The target is a 4'-phosphopantetheinyl transferase domain-containing protein from Frigoribacterium.

Target sequence: MTSARVWLLDLDRDPDAGGPTAPEVGDEHERARAAAFADATDARRYLAAHRALRLLVSSCTGRDAASLVFDREPCRGCGGRHGRPVLRTADDLHVSLSRSGRWAAVALRTGAAVGVDVERARPAGALEHLRPDVSPEDVDVDVLRAWVRKEALLKSTGEGLTTAMSTIRLSRRPDGTRTDGRRGTVHDLESVADVVLAVAGDGLSRPVFTDASPDVLSVRP

Starting minibinder sequence: MSDEEDKRARMYFLYLVALWRNRLNRQRREGTASPEEVANTEYAFELLRDRLAEVDVEEWLRGFAR

Predicted starting complex, target first:
Amino acid sequence: MTSARVWLLDLDRDPDAGGPTAPEVGDEHERARAAAFADATDARRYLAAHRALRLLVSSCTGRDAASLVFDREPCRGCGGRHGRPVLRTADDLHVSLSRSGRWAAVALRTGAAVGVDVERARPAGALEHLRPDVSPEDVDVDVLRAWVRKEALLKSTGEGLTTAMSTIRLSRRPDGTRTDGRRGTVHDLESVADVVLAVAGDGLSRPVFTDASPDVLSVRP
Amino acid sequence: MSDEEDKRARMYFLYLVALWRNRLNRQRREGTASPEEVANTEYAFELLRDRLAEVDVEEWLRGFAR
Repeated sequence: MTSARVWLLDLDRDPDAGGPTAPEVGDEHERARAAAFADATDARRYLAAHRALRLLVSSCTGRDAASLVFDREPCRGCGGRHGRPVLRTADDLHVSLSRSGRWAAVALRTGAAVGVDVERARPAGALEHLRPDVSPEDVDVDVLRAWVRKEALLKSTGEGLTTAMSTIRLSRRPDGTRTDGRRGTVHDLESVADVVLAVAGDGLSRPVFTDASPDVLSVRP
Repeated sequence: MSDEEDKRARMYFLYLVALWRNRLNRQRREGTASPEEVANTEYAFELLRDRLAEVDVEEWLRGFAR
């Protein structure tokens, strides 16, 4: 059994991340992607999230952040390489990144796959029209909460968009985690930030969570 | 999961995104829905759109064509 480390990051609090004066750690693909955003705030947040991913991986592996090479898993539906990010080194370190507005979640796990999902909160009940497609099986759970749990789980298996969330039935275990009996374990993570956040993986024990919202230090090597 | 099940799930997701986009566009055009109804429709569309954007749409659509 392996645990994961999870960070929730406020992309707007680190003035050095993704900005013009930030140290260059990204690769050409990340910079090209950021340049495609019409909104400068979105571009900065994208770069800040990927910088944070690189710095966290660097801290865990001892490798230089700028030298890290990420690849993408083949999409199960089409075979194209746009699945979850995969670190191309031999460290057996699995990564997952999720963004929602100013928030980013990063999960790192050695030895097995991991998925993380974060969404800025919406008013309770605002997403009920999506219930048939997200959580028809459990009307007591808020739809966004169900979405985040199931997204984290599907990211951990690499299924992405190919599996309909409505086909996943999560059961609560005595320890408060959830599972569908097949894919793995889902942990809800509570933050002082107004977000919904979960991490998932097969055999995943309780993660070490660093909440970066009001008082968590900026990620620096 | 079979190739046929994968294609069906992906096609259903595309249908769902289009359905909510059309609903939001209609609400904005007609102006008869309450501000709360429009906001809730927009929240749903944003969630679906953002999930779709996490996939290379061109590669995903080419997968359907094959």

All structures and binding effects described here, however plausible, are computed predictions rather than measurements.

## Trial 1: D6G and L48D

In the starting binder, Asp6 on helix 1 grazes target Arg76 and Thr162, while Leu48 on helix 2 rests against target Leu130 and Trp147. The predicted call for D6G with L48D is far worse. No reliable pose emerges, plausibly because a carboxylate suits these hydrophobic neighbours poorly, although glycine may also destabilize helix 1.

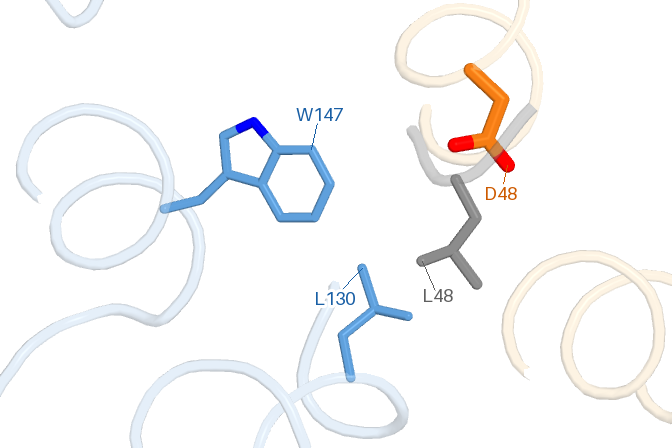
L48D is shown with the old side chain in gray, the new one in orange, and target Leu130 and Trp147 in blue. Throughout, dashed lines are the polar contacts of just the one model drawn; the text counts only contacts that most of the models share.

## Trial 2: L47S and L48H

Binder Leu47 contacts target Glu119, Leu127, Leu144 and Trp147, adjoining the patch covered by binder Leu48. With L47S and L48H, predicted binding weakens sharply. The binder cannot be placed with confidence, suggesting that polar side chains cannot stand in for this leucine pair.

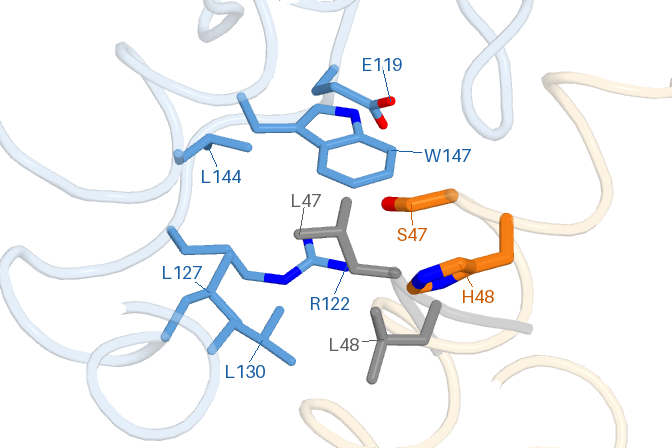
L47S and L48H are shown with target Glu119, Leu127, Leu130, Leu144 and Trp147.

## Trial 3: A9R and R51L

Binder Ala9 on helix 1 touches target Thr162. On helix 2, Arg51 lies against target Trp147 and Leu161, forms a salt bridge with Glu151 and hydrogen-bonds to the Gly160 backbone. In the presence of A9R and R51L, modelled binding appears greatly diminished. Arg9 still touches Thr162, and Leu51 keeps the hydrophobic contacts but loses the polar ones. That loss is a likely cause, though added bulk at position 9 may contribute.

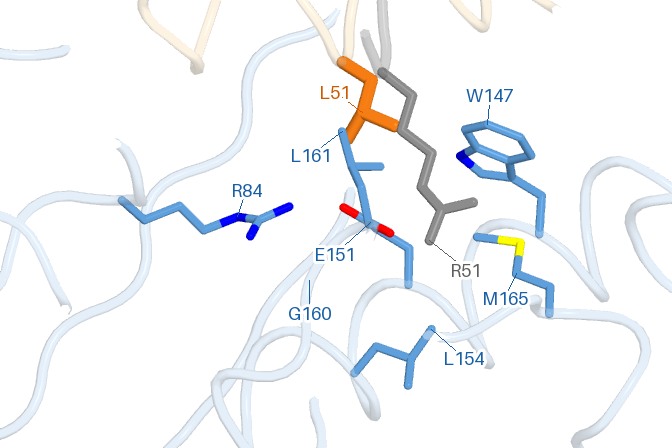
R51L is shown with target Trp147, Glu151, Gly160 and Leu161.

## Trial 4: D3K and D6A

On binder helix 1, Asp3 has no stable target contact, and Asp6 only brushes target Arg76 and Thr162. The computed binding call for D3K with D6A is a gain, and this variant becomes the current lead. Ala6 settles against Thr162, while Lys3 has no steady partner. The pose shifts, bringing binder Arg10 to target Leu161 and binder Trp60 to target His29. A small, helix-favoring alanine may fit better here, but its effect cannot be separated from that of D3K.

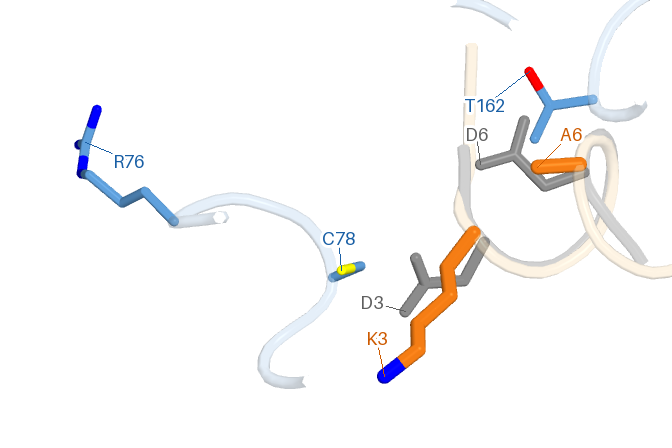
D6A and D3K are shown with target Arg76, Cys78 and Thr162.

## Trial 5: E58W and F64H

On binder helix 3, Glu58 has no steady partner and Phe64 skims target Phe70. For E58W with F64H, the predicted call is far worse. Neither new residue engages the target. In the shifted pose, binder Tyr12 loses its hydrogen bond to target Asp133, and binder Asp50 approaches the like-charged target Glu119, so the damage may be indirect.

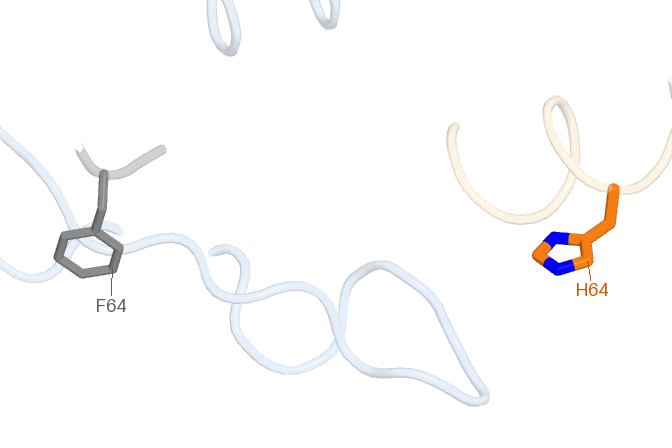
F64H is shown with the old binder laid onto the new pose and no target residue near enough to draw.

## Trial 6: Y43F and W60M

Binder Tyr43 on helix 2 contacts target Arg122, Pro123 and Ala126, and Trp60 on helix 3 contacts target His29 and Glu30. With Y43F and W60M, predicted binding holds roughly steady, and neither is kept. As the pose shifts, Phe43 meets target Arg122, Leu127 and Leu144, while Met60 finds no stable contact. The new packing may offset what is lost.

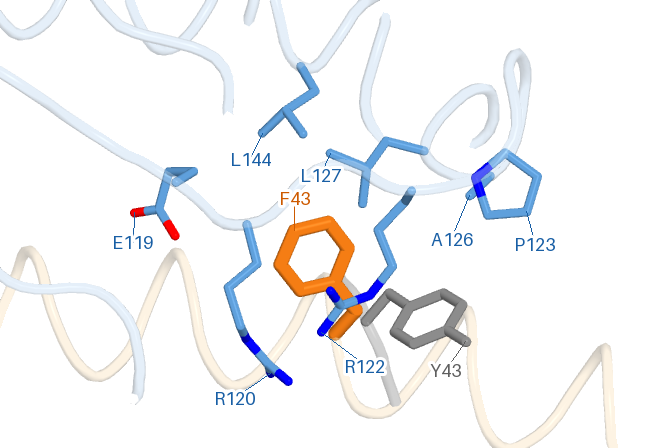
Y43F is shown with target Arg122, Pro123, Ala126, Leu127 and Leu144.

## Trial 7: R10F and A65R

Binder Arg10 on helix 1 leans on target Leu161, and Ala65 on helix 3 scarcely reaches target Asp71 and Arg88. In the presence of R10F and A65R, modelled binding appears essentially unaffected, so the current lead stands. The pose moves, with Phe10 still on Leu161 and Arg65 lacking a steady partner. Position 10 seems not to need its charge.

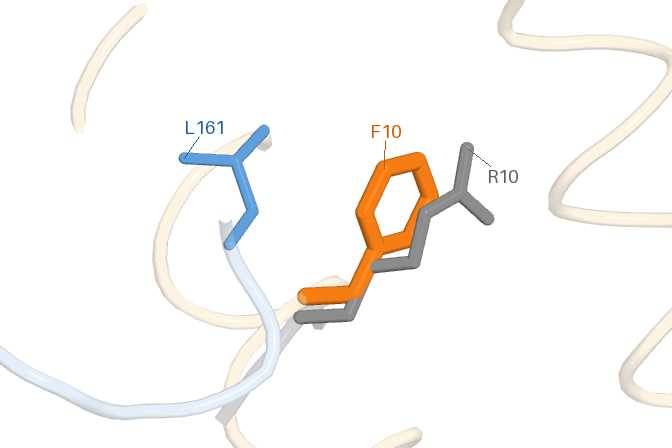
R10F is shown with target Leu161.

## Trial 8: R10F and W60M

In the current lead, Arg10 touches target Leu161, and Trp60 touches target His29 and Glu30. The computed binding call for R10F with W60M is a gain, and both are carried forward. Phe10 retains Leu161, and Met60 meets target His82. The shifted pose also brings binder Ala9, Phe13 and Phe64 against target Thr163, Trp147 and Cys78, respectively, although binder Arg51 loses its hydrogen bond to the target backbone. Neither mutation helps in its earlier pairing, so the benefit may come from their joint repacking of the interface.

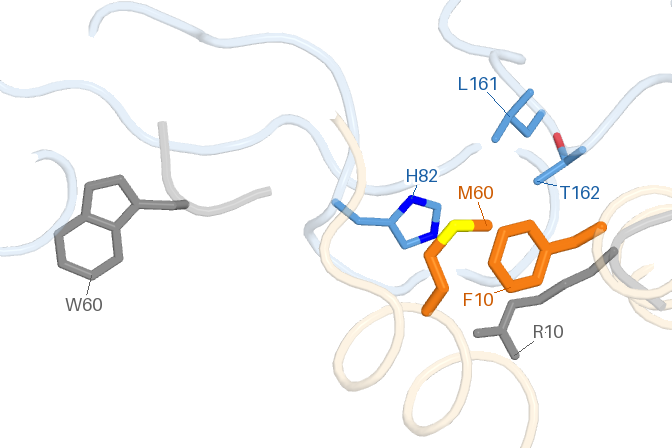
W60M and R10F are shown with target His82, Leu161 and Thr162, with the old binder laid onto the new pose.

## Trial 9: Y12H and E59Q

Binder Tyr12 on helix 1 touches and hydrogen-bonds to target Asp133. Glu59 on helix 3 contacts target His82 and hydrogen-bonds to the target Arg81 backbone. The predicted call for Y12H with E59Q is no real difference, and neither is adopted. His12 preserves the bond to Asp133, while Gln59 only grazes the target loop, suggesting that the Glu59 contacts are dispensable.

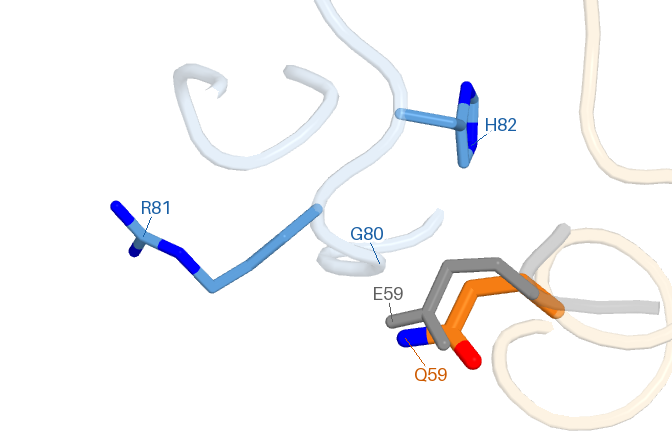
E59Q is shown with target Gly80, Arg81 and His82.

## Trial 10: N40L and F64Y

Binder Asn40 on helix 2 sits against target Ala126, and Phe64 against target Cys78. With N40L and F64Y, predicted binding weakens severely. There is no dependable pose to explain the result. The added hydroxyl might crowd the Cys78 loop, but N40L could equally be responsible.

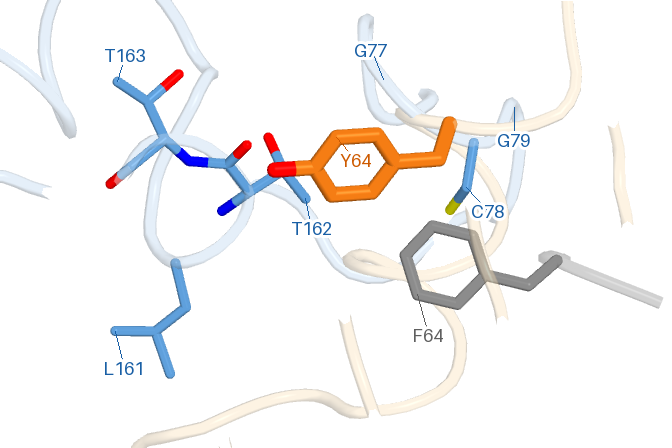
F64Y is shown laid onto the earlier design's pose, near target Gly77, Cys78, Leu161 and Thr162.

## Trial 11: M1P and K3R

At the binder's N-terminus, Met1 touches target Thr162, and Lys3 now touches target Cys78. In the presence of M1P and K3R, modelled binding appears about unchanged, and the current lead stays. Pro1 contacts target Glu159, and Arg3 merely brushes Gly77 and Cys78 of the target. This end of the binder seems tolerant of substitution.

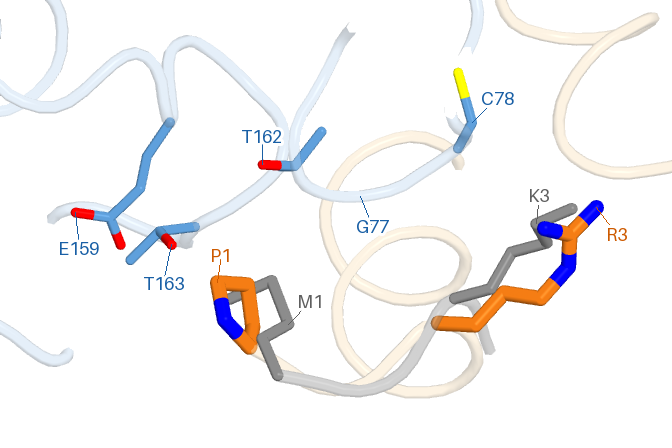
M1P and K3R are shown with target Gly77, Cys78, Glu159 and Thr162.

## Trial 12: A6L and L48P

Binder Ala6 fits against target Gly77 and Thr162, and Leu48 against target Trp147. The computed binding call for A6L with L48P is a large loss. No trustworthy pose is found. Proline probably disrupts helix 2 at the hydrophobic patch, and leucine may be too large for position 6.

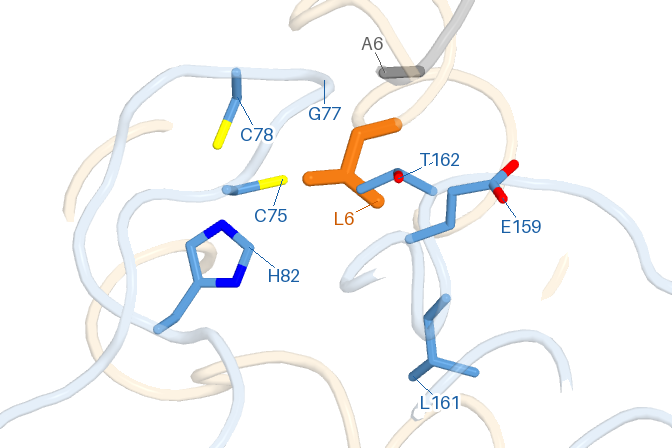
A6L is shown laid onto the earlier design's pose, near target Gly77, Cys78 and Thr162.

## Trial 13: A6Y and E59W

Binder Ala6 adjoins target Gly77 and Thr162, while Glu59 engages target Arg81 and His82. For A6Y with E59W, the predicted call is far worse. Tyr6 keeps the same partners, but Trp59 only skims His82. Binder Ala9 and Phe13 lose target Thr163 and Trp147, respectively. Since the Glu59 contacts seem expendable in trial 9, tyrosine may be wedging helix 1 away, although the bulky tryptophan could also matter.

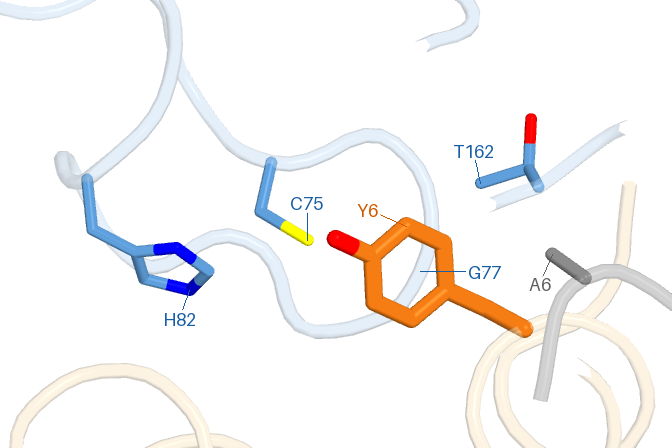
A6Y is shown with target Cys75, Gly77, His82 and Thr162.

## Trial 14: L16K and R51V

Binder Leu16 on helix 1 touches target Asp133, and Arg51 pairs with target Glu151 while lying against Trp147 and Leu161. With L16K and R51V, predicted binding weakens greatly. Lys16 gains a salt bridge to Asp133, and Val51 keeps the hydrophobic contacts but loses Glu151. Together with trial 3, this points to the importance of the Arg51 salt bridge, though neither trial isolates it.

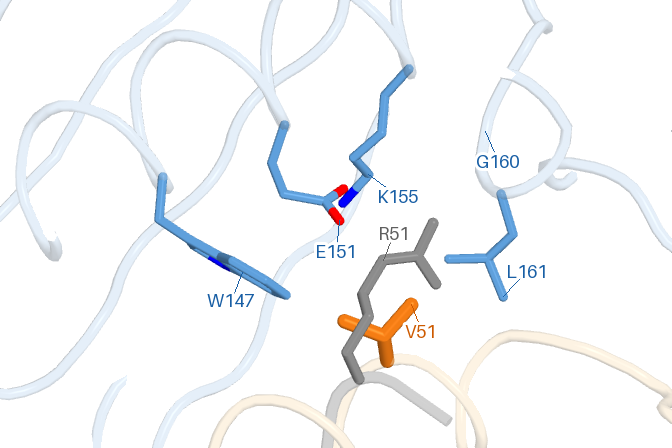
R51V is shown with target Trp147, Glu151, Lys155 and Leu161.

## Trial 15: K3M and Y43E

Binder Lys3 contacts target Cys78, and Tyr43 covers target Arg122, Pro123 and Ala126. In the presence of K3M and Y43E, modelled binding appears largely unaffected, and neither is retained. Met3 makes only glancing contact, while Glu43 forms salt bridges with target Arg120 and Arg122. Charge pairing may compensate for the lost ring packing.

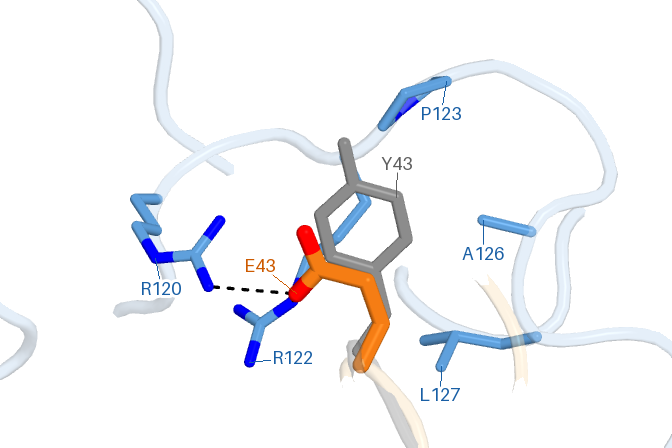
Y43E is shown with target Arg120, Arg122, Pro123 and Ala126.

## Trial 16: K3L and A9M

Binder Lys3 rests on target Cys78, and Ala9 on target Thr162 and Thr163. The computed binding call for K3L with A9M is a loss. Leu3 keeps Cys78, but Met9 retains only Thr162. Because position 3 tolerates other substitutions, bulk at position 9 is the likelier cause, consistent with the A9R variant.

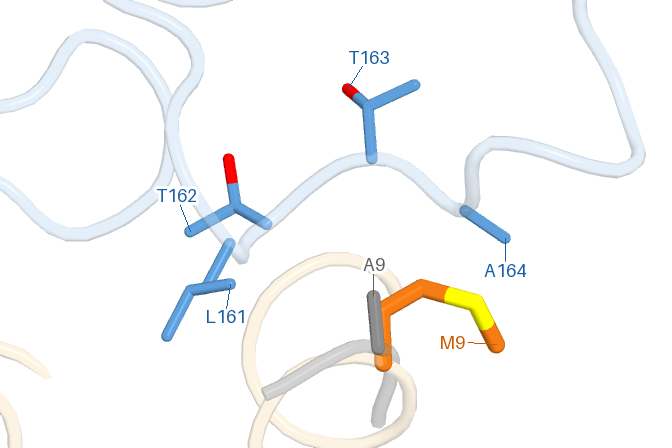
A9M is shown with target Leu161, Thr162, Thr163 and Ala164.

## Trial 17: L47Y and R66G

Binder Leu47 nestles among target Glu119, Leu144 and Trp147, while the terminal Arg66 hardly reaches target Gly80. The predicted call for L47Y with R66G is far worse. The binder has no reliable placement. Given the marginal contact of Arg66, tyrosine probably overfills a site suited to leucine.

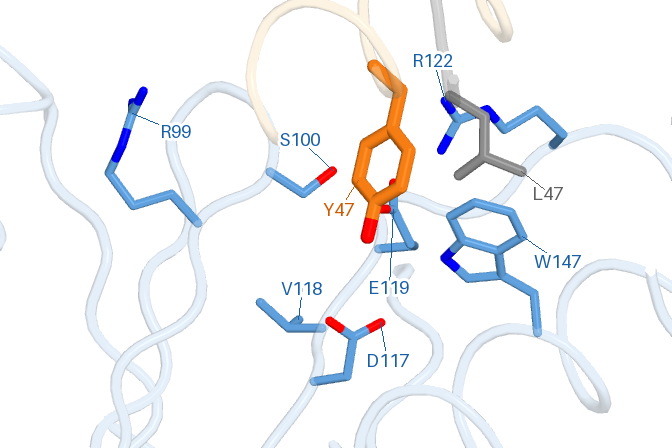
L47Y is shown laid onto the earlier design's pose, near target Arg99, Glu119, Arg122 and Trp147.

## The best design and what the predictions favor

The best design is the trial 8 variant, which carries D3K, D6A, R10F and W60M. It is predicted to bind far better than the start, with a confidently modelled interface.

Final sequence: MSKEEAKRAFMYFLYLVALWRNRLNRQRREGTASPEEVANTEYAFELLRDRLAEVDVEEMLRGFAR

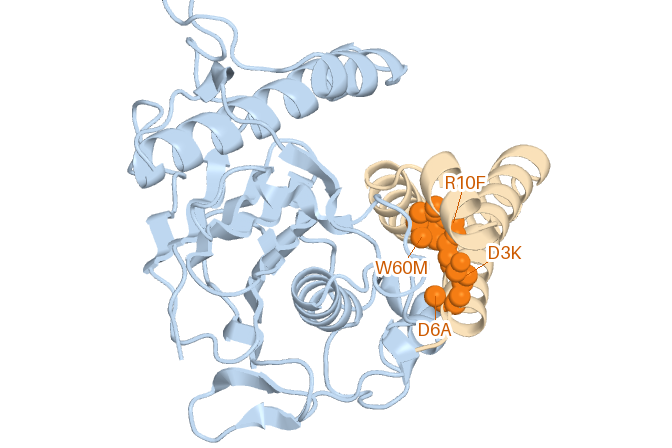
The final complex is shown with the target in pale blue, the binder in pale orange and the side chains that differ from the start as orange spheres.

Because mutations come in pairs, the preferences of individual positions are inferences. On binder helix 2, the predictions favor leucines at 47 and 48 against the hydrophobic surface around target Trp147, and an arginine at 51 that both packs there and pairs with target Glu151. On helix 1, they favor small alanines at 6 and 9 beside target Thr162, phenylalanines at 10 and 13 against target Leu161, and a side chain at 12 that can hydrogen-bond to target Asp133. Binder Phe10 fares best alongside Met60, which meets target His82. Binder positions 1 and 3 are permissive, and position 43 accepts either an aromatic ring or a glutamate facing the target's arginines.

The predictions disfavor polar residues or proline in the leucine pair, tyrosine at 47, aliphatic replacements for Arg51, and bulk at 6 or 9. They also favor keeping binder Phe64 by target Cys78, since both variants with a more polar ring there fare far worse.